Scientist: The target is a Rieske domain-containing protein from Chryseobacterium: MASWEEIKEGEAKVIKHEGESFAVYKEKEGKIHVLKSTCPHVHCEVRWNSAELSWDCPCHGSRFNVNGKMLTGPTVKDLQRIDIEEGE

The starting binder is a nanobody, numbered sequentially along its chain: QVQLAESGGGLVQPGGSLRLSCSASGGKHLFLSRGWYRQAPGKQRELVASITLFRRGRTNYADSVKGRFTISRDNVEKRVYLEMNNLKPEDTAVYYCNAKGILGEYWGQGTQVTVSS

Modelled complex:
Amino acid sequence: MASWEEIKEGEAKVIKHEGESFAVYKEKEGKIHVLKSTCPHVHCEVRWNSAELSWDCPCHGSRFNVNGKMLTGPTVKDLQRIDIEEGE
Amino acid sequence: QVQLAESGGGLVQPGGSLRLSCSASGGKHLFLSRGWYRQAPGKQRELVASITLFRRGRTNYADSVKGRFTISRDNVEKRVYLEMNNLKPEDTAVYYCNAKGILGEYWGQGTQVTVSS
């Protein structure tokens, strides 16, 4: 049984759910960012770079920030932010 | 703990309509999709309709309900609805609200829908 509360502040991981992969990062303040983990260029799975706080594609070197914005090509598209229902 | 609660079930004649509602409360949640399942006596639970939030709200329906049922979601109230039109005796079942979160799946306790003349 896994829960989102097992992701500690400042940490990130790729989570698989129903055949999809999601890049999940939890800020120090507790806010959670969820992105599609698949790079839009050739669909490689991004990896977390804890030193730069970025999601890096290992295939052709694209890099994205925690909001999914492209930092470095070759892709010209951002990582998709995932729509979720948040509540307390 | 997050809880889902269904309402709107009841007894209706064939050809009639019902609207089911589902709310979420009782804790933090991060839902990727919402949906409705149903289970008739002696049968396995089956998907009726879903909204996949992470696919821009894409909807999906069981073949047996297409054109008759509509799933929708109120983002402000965090409610999911199932509009059921042209109901048939075969639609008789307990209807369950479902939510799929990043790290788990949640179910309501169910609401009975009975279609009988």

What is the site like?

Colleague: It is mostly strands, with some loops. The target offers hydrophobic side chains such as W4, I15, F22, V24 and I84, a histidine at H17, and acidic residues including E20, E85 and E86. Nothing here has been made or assayed, so structures and outcomes alike are predictions.

Scientist: The first trial is F31->K, in the binder's CDR1. What does F31 touch?

Colleague: The starting design has no reliable placement on the target, so its contacts are unknown. The swap ranks worse. The lysine version cannot be placed either, which leaves no structural explanation.

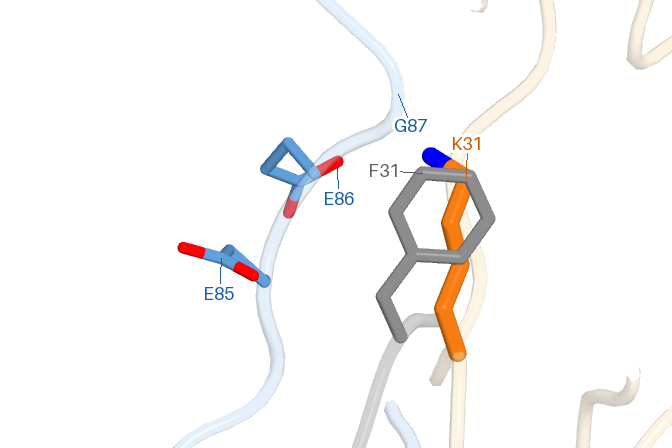
F31->K near target E85, E86 and G87, with the old side chain gray, the new one orange and target residues blue. The close-ups each come from a single predicted structure, whose polar contacts are dashed; the text follows the consensus of the predictions, so the two can differ.

Scientist: What about L30->N, next door?

Colleague: L30 has no known partners either. This is predicted to be neutral, and the binding mode remains undefined. The start stays as the baseline, the best design so far, on which each trial is built.

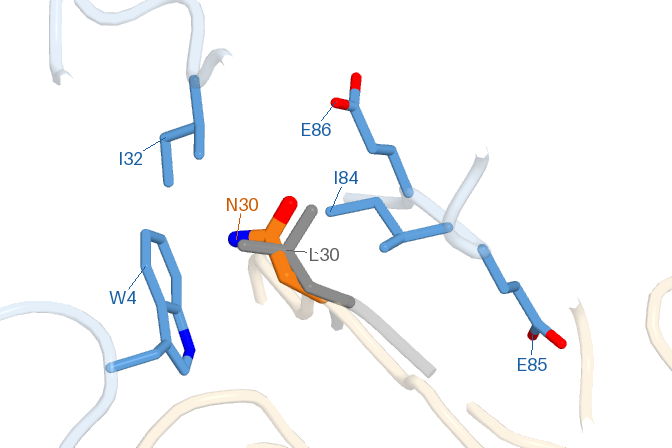
L30->N with target W4, I84 and E86.

Scientist: And G101->N, in CDR3?

Colleague: That gives a side chain to a glycine whose surroundings are uncertain. Predicted affinity is lower, with no dependable complex to show why.

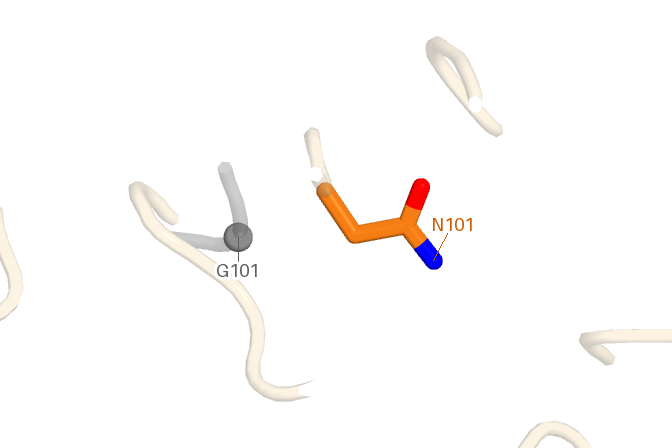
G101->N, with no target residue near enough to draw.

Scientist: How does G27->Y + L53->I + K100->R + I102->L fare?

Colleague: These span all three CDRs, at positions with no assigned contacts. The set is computed to be unfavorable. The binder is still unplaced, and no one swap can be blamed.

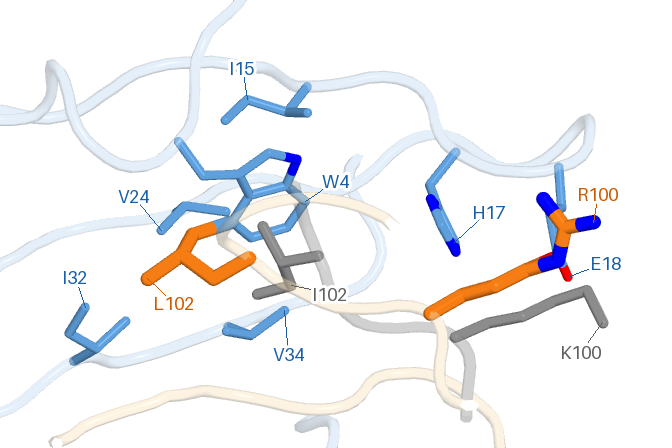
I102->L and K100->R with target I15, H17, E18 and V24.

Scientist: Then K28->N + F54->Y + K100->E + L103->F?

Colleague: Two lysines go and an acid arrives, again without known contacts. It is predicted to bind worse. A more negative binder might suit this acidic site poorly, but without a settled structure or separate swaps, that is a guess.

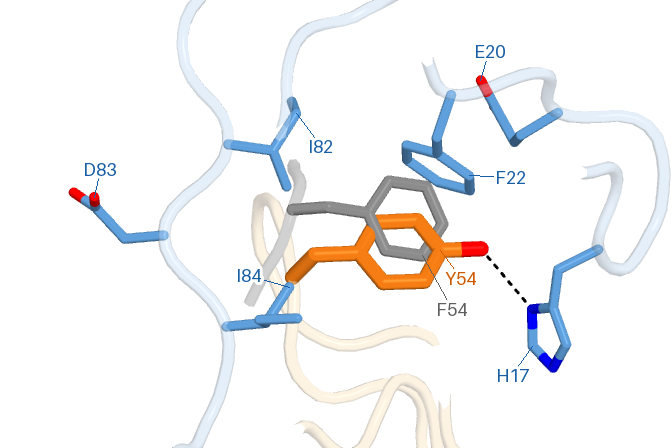
F54->Y with target H17, F22 and I82.

Scientist: What happens with H29->F + L53->V + F54->Y + L103->W?

Colleague: The old residues, spread over the three CDRs, have no defined partners. This combination ranks better and becomes the baseline, and the binder now has a credible placement. Its F29 lies against target E85, E86 and G87, with a backbone-to-backbone hydrogen bond to G87. V53 meets target I84 and E85, Y54 rests on F22 and I82, and W103 covers M1, W4, I7 and I15. Burying hydrophobic surface probably helps, though the credit belongs to the whole set.

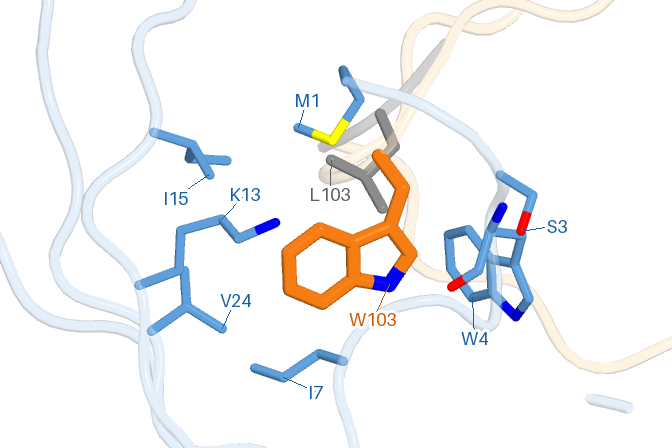
L103->W with target M1, W4, I7 and I15.

Scientist: On that baseline, what does K28->E do?

Colleague: The binder's K28 lies against target W4 and E88. Reversing its charge is predicted to be deleterious, and the placement becomes uncertain. Repulsion from E88 and the nearby glutamates is a likely cause.

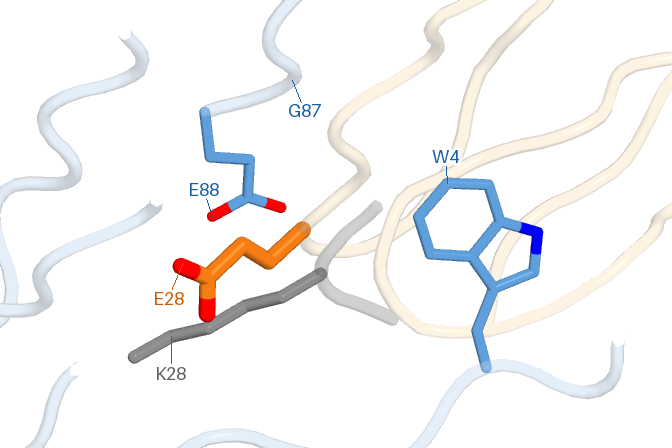
K28->E with target W4, G87 and E88.

Scientist: And F31->Y, which adds a hydroxyl?

Colleague: F31 sits against target E85, and their backbones share a hydrogen bond. Tyrosine ranks worse, leaving no trustworthy complex. Either residue could make that backbone bond, so the trouble may be accommodating a longer, more polar side chain.

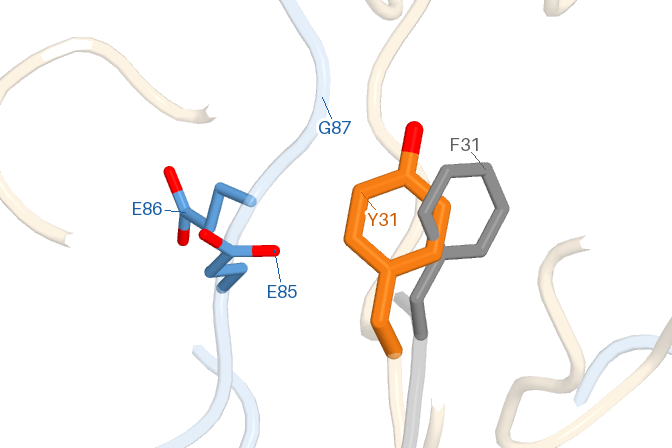
F31->Y with target E85, E86 and G87.

Scientist: How about L32->I?

Colleague: L32 contacts target H17 and F22. The swap ranks about the same, so leucine stays. Isoleucine keeps H17 but loses F22, which suggests that this particular contact with F22 adds little.

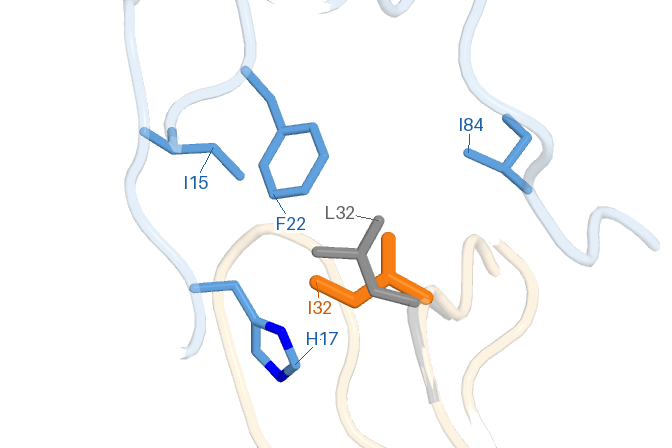
L32->I with target H17 and F22.

Scientist: W103->L restores the starting residue. What follows?

Colleague: W103 spans target M1, W4, I7 and I15. Predicted affinity is essentially unchanged, and the baseline keeps tryptophan. Leucine reaches only W4, so the broad coverage seems dispensable, and the earlier gain probably owes more to the other swaps in that set.

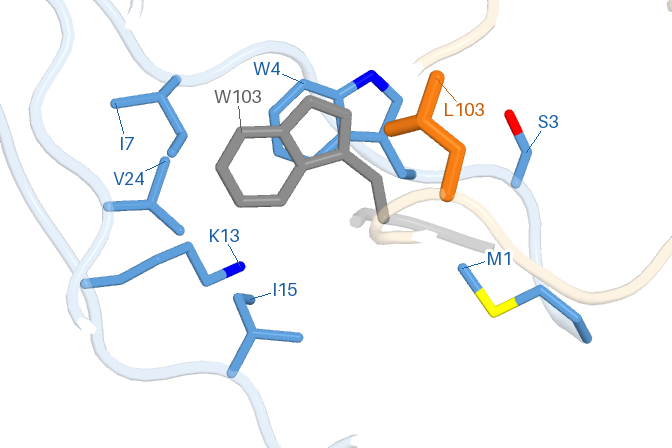
W103->L with target M1, W4, I7 and I15.

Scientist: What about G27->A?

Colleague: G27 only grazes target G87 and E88. The added methyl is computed to be unfavorable, and the binder loses its clear placement. Such faint contacts do not explain this, though the loop may need a backbone shape that glycine adopts more easily.

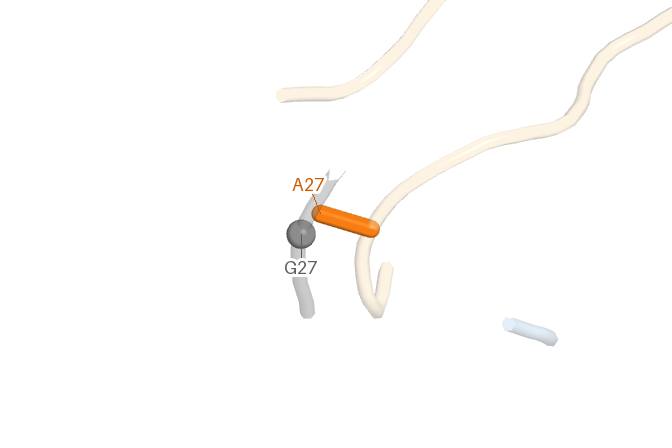
G27->A, with no target residue close enough to show.

Scientist: And I102->M, in CDR3?

Colleague: I102 nestles against target I15 and I84. With methionine the design is predicted to bind worse, and no new contacts can be trusted. Both residues are hydrophobic, so this patch may prefer a compact, branched side chain to a long, flexible one.

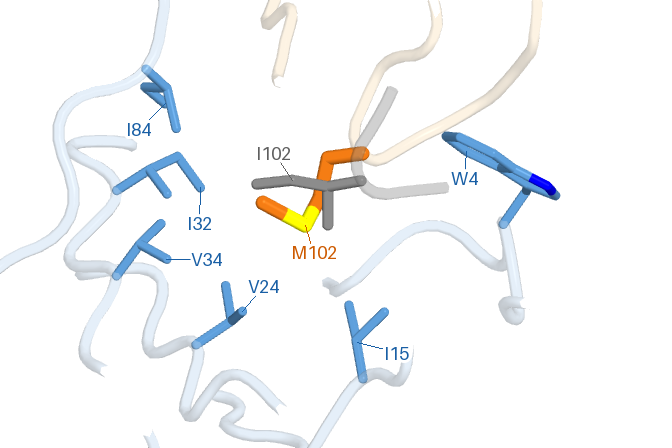
I102->M with target I15, V24 and I84.

Scientist: What does L30->N do on the present baseline?

Colleague: Here L30 touches target W4, I84 and E86. Predicted affinity is far higher, and N30 joins the baseline. It stays against I84, gives up W4 and hydrogen-bonds to E86. An amide can donate a hydrogen bond to glutamate, which leucine's side chain cannot. The same swap is neutral in the starting design, presumably because that bond pays off only once the loop is held beside its partner.

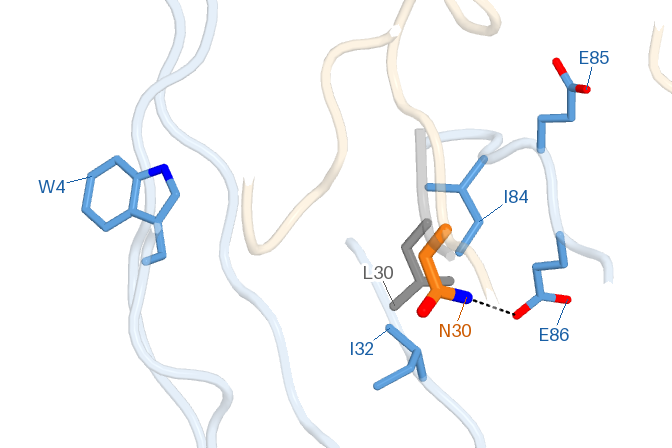
L30->N with target W4, I84 and E86.

Scientist: Next is F29->W + S33->G + Y54->R + R58->M. What do those residues touch?

Colleague: F29 lies along target E85 to G87, and S33 hydrogen-bonds to target H17. Y54 contacts the target's H17, F22 and I82, while R58 brushes E20. The set ranks far worse.

W29 keeps the backbone bond to G87, touches E86 to E88 and adds a hydrogen bond to E85. But G33 and M58 make no lasting contact, and R54 only skims target Q80 and D83. The binder also loses N30's bond to E86, L32's contact with H17 and W103's with I7. A loosened hold around H17 is a plausible cause, although no swap is isolated.

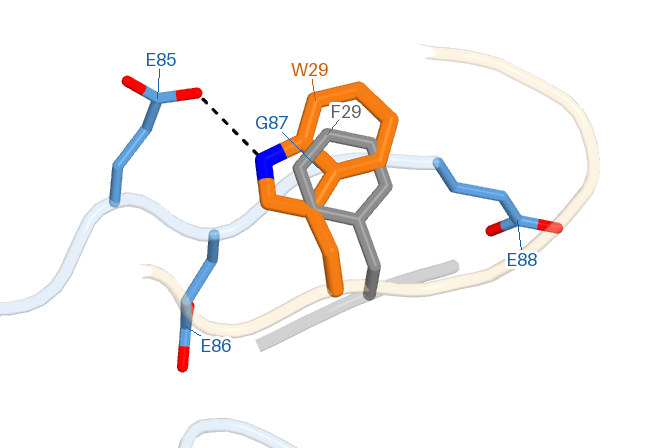
F29->W with target E85, E86, G87 and E88.

Scientist: And F31->W + R34->F + I102->L + G104->S?

Colleague: F31 pairs with the backbone of target E85, and R34 forms a salt bridge to that same glutamate. I102 now contacts target I15, V24 and I84, while G104 just reaches A2 and W4. Together the swaps are predicted to be strongly deleterious, and the complex is no longer well defined. Removing the salt bridge or enlarging residue 31 could be responsible, but this trial cannot separate them.

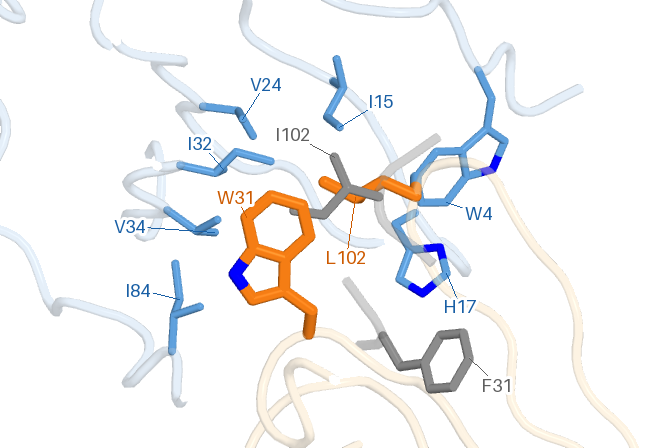
I102->L and F31->W, with target residues including I15, V24 and I84.

Scientist: What about I102->L alone?

Colleague: The isoleucine again starts against target I15, V24 and I84. Leucine is predicted to be beneficial and enters the baseline. It keeps those partners and adds target I32 and V34, so branching one carbon farther from the backbone seems to fit the patch better. Elsewhere, binder Y54 gains a hydrogen bond to H17, N30 leaves I84, and K28 comes near the like-charged target K26. Both earlier sets containing this swap rank worse, which shows how a group can hide a useful change.

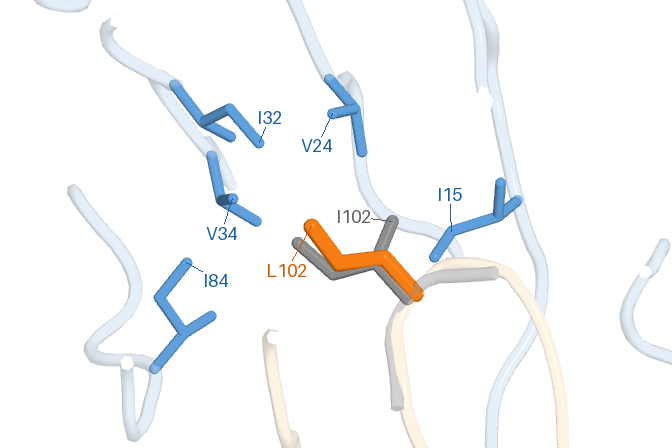
I102->L with target I15, V24, I32, V34 and I84.

Scientist: And G101->D beside it?

Colleague: G101 has no persistent contact with the target. With aspartate the design is predicted to bind far worse, so glycine stays. D101 hardly reaches target W4 and H17, but its neighbors shift. Binder L102 gains contact and a backbone hydrogen bond with H17, N30 returns to I84, and K28 moves away from K26. Against that, N30 loses its bond to E86 and L32 loses H17. Since asparagine here also ranks worse in the starting design, lost glycine flexibility may explain more than charge does.

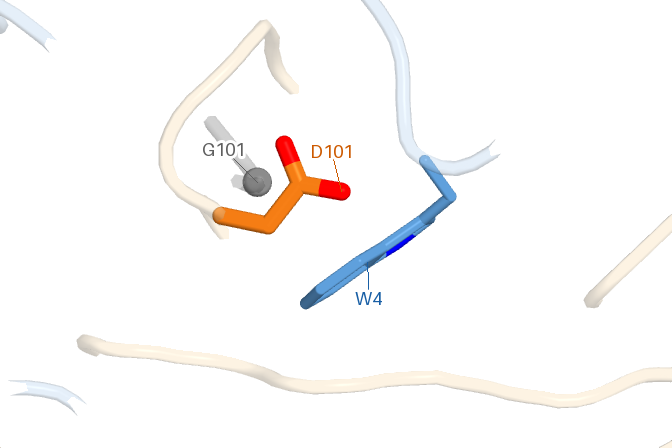
G101->D with target W4.

Scientist: Which design is best overall?

Colleague: It carries H29->F + L30->N + L53->V + F54->Y + I102->L + L103->W and ranks far better than the start, with moderate confidence in its predicted interface. Its sequence is: QVQLAESGGGLVQPGGSLRLSCSASGGKFNFLSRGWYRQAPGKQRELVASITVYRRGRTNYADSVKGRFTISRDNVEKRVYLEMNNLKPEDTAVYYCNAKGLWGEYWGQGTQVTVSS

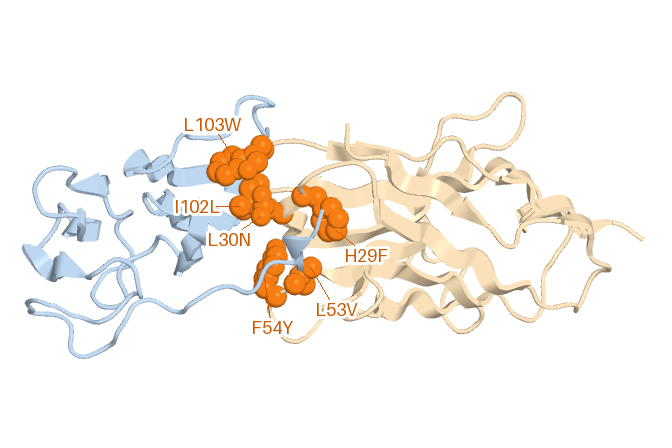
The whole final complex, with the target pale blue, the binder pale orange and side chains that differ from the start as orange spheres.

Scientist: So what does this target want from a binder?

Colleague: The predictions favor a CDR1 running along target E85 to G87, with F29 and F31 making backbone hydrogen bonds and an amide at 30 bonding to E86. They also favor a branched hydrophobic residue at 102, with leucine the best of those tried, against target I15, V24, I32, V34 and I84.

Around these, binder L32, S33 and Y54 gather on target H17, with L32 and Y54 also covering F22, and V53 lies against D83 to E85. Arginines meet the acids in the model: binder R34 and framework R73 pair with E85, and R55 and R58 with E20, though no trial isolates them. There is some latitude at 32 and 103, where isoleucine and leucine, respectively, are predicted to be neutral.

The predictions favor keeping glycine at 27 and 101, and avoiding glutamate at 28, lysine or tyrosine at 31, and methionine at 102. They also count heavily against the combined swaps that strip away H17's partners or R34's salt bridge.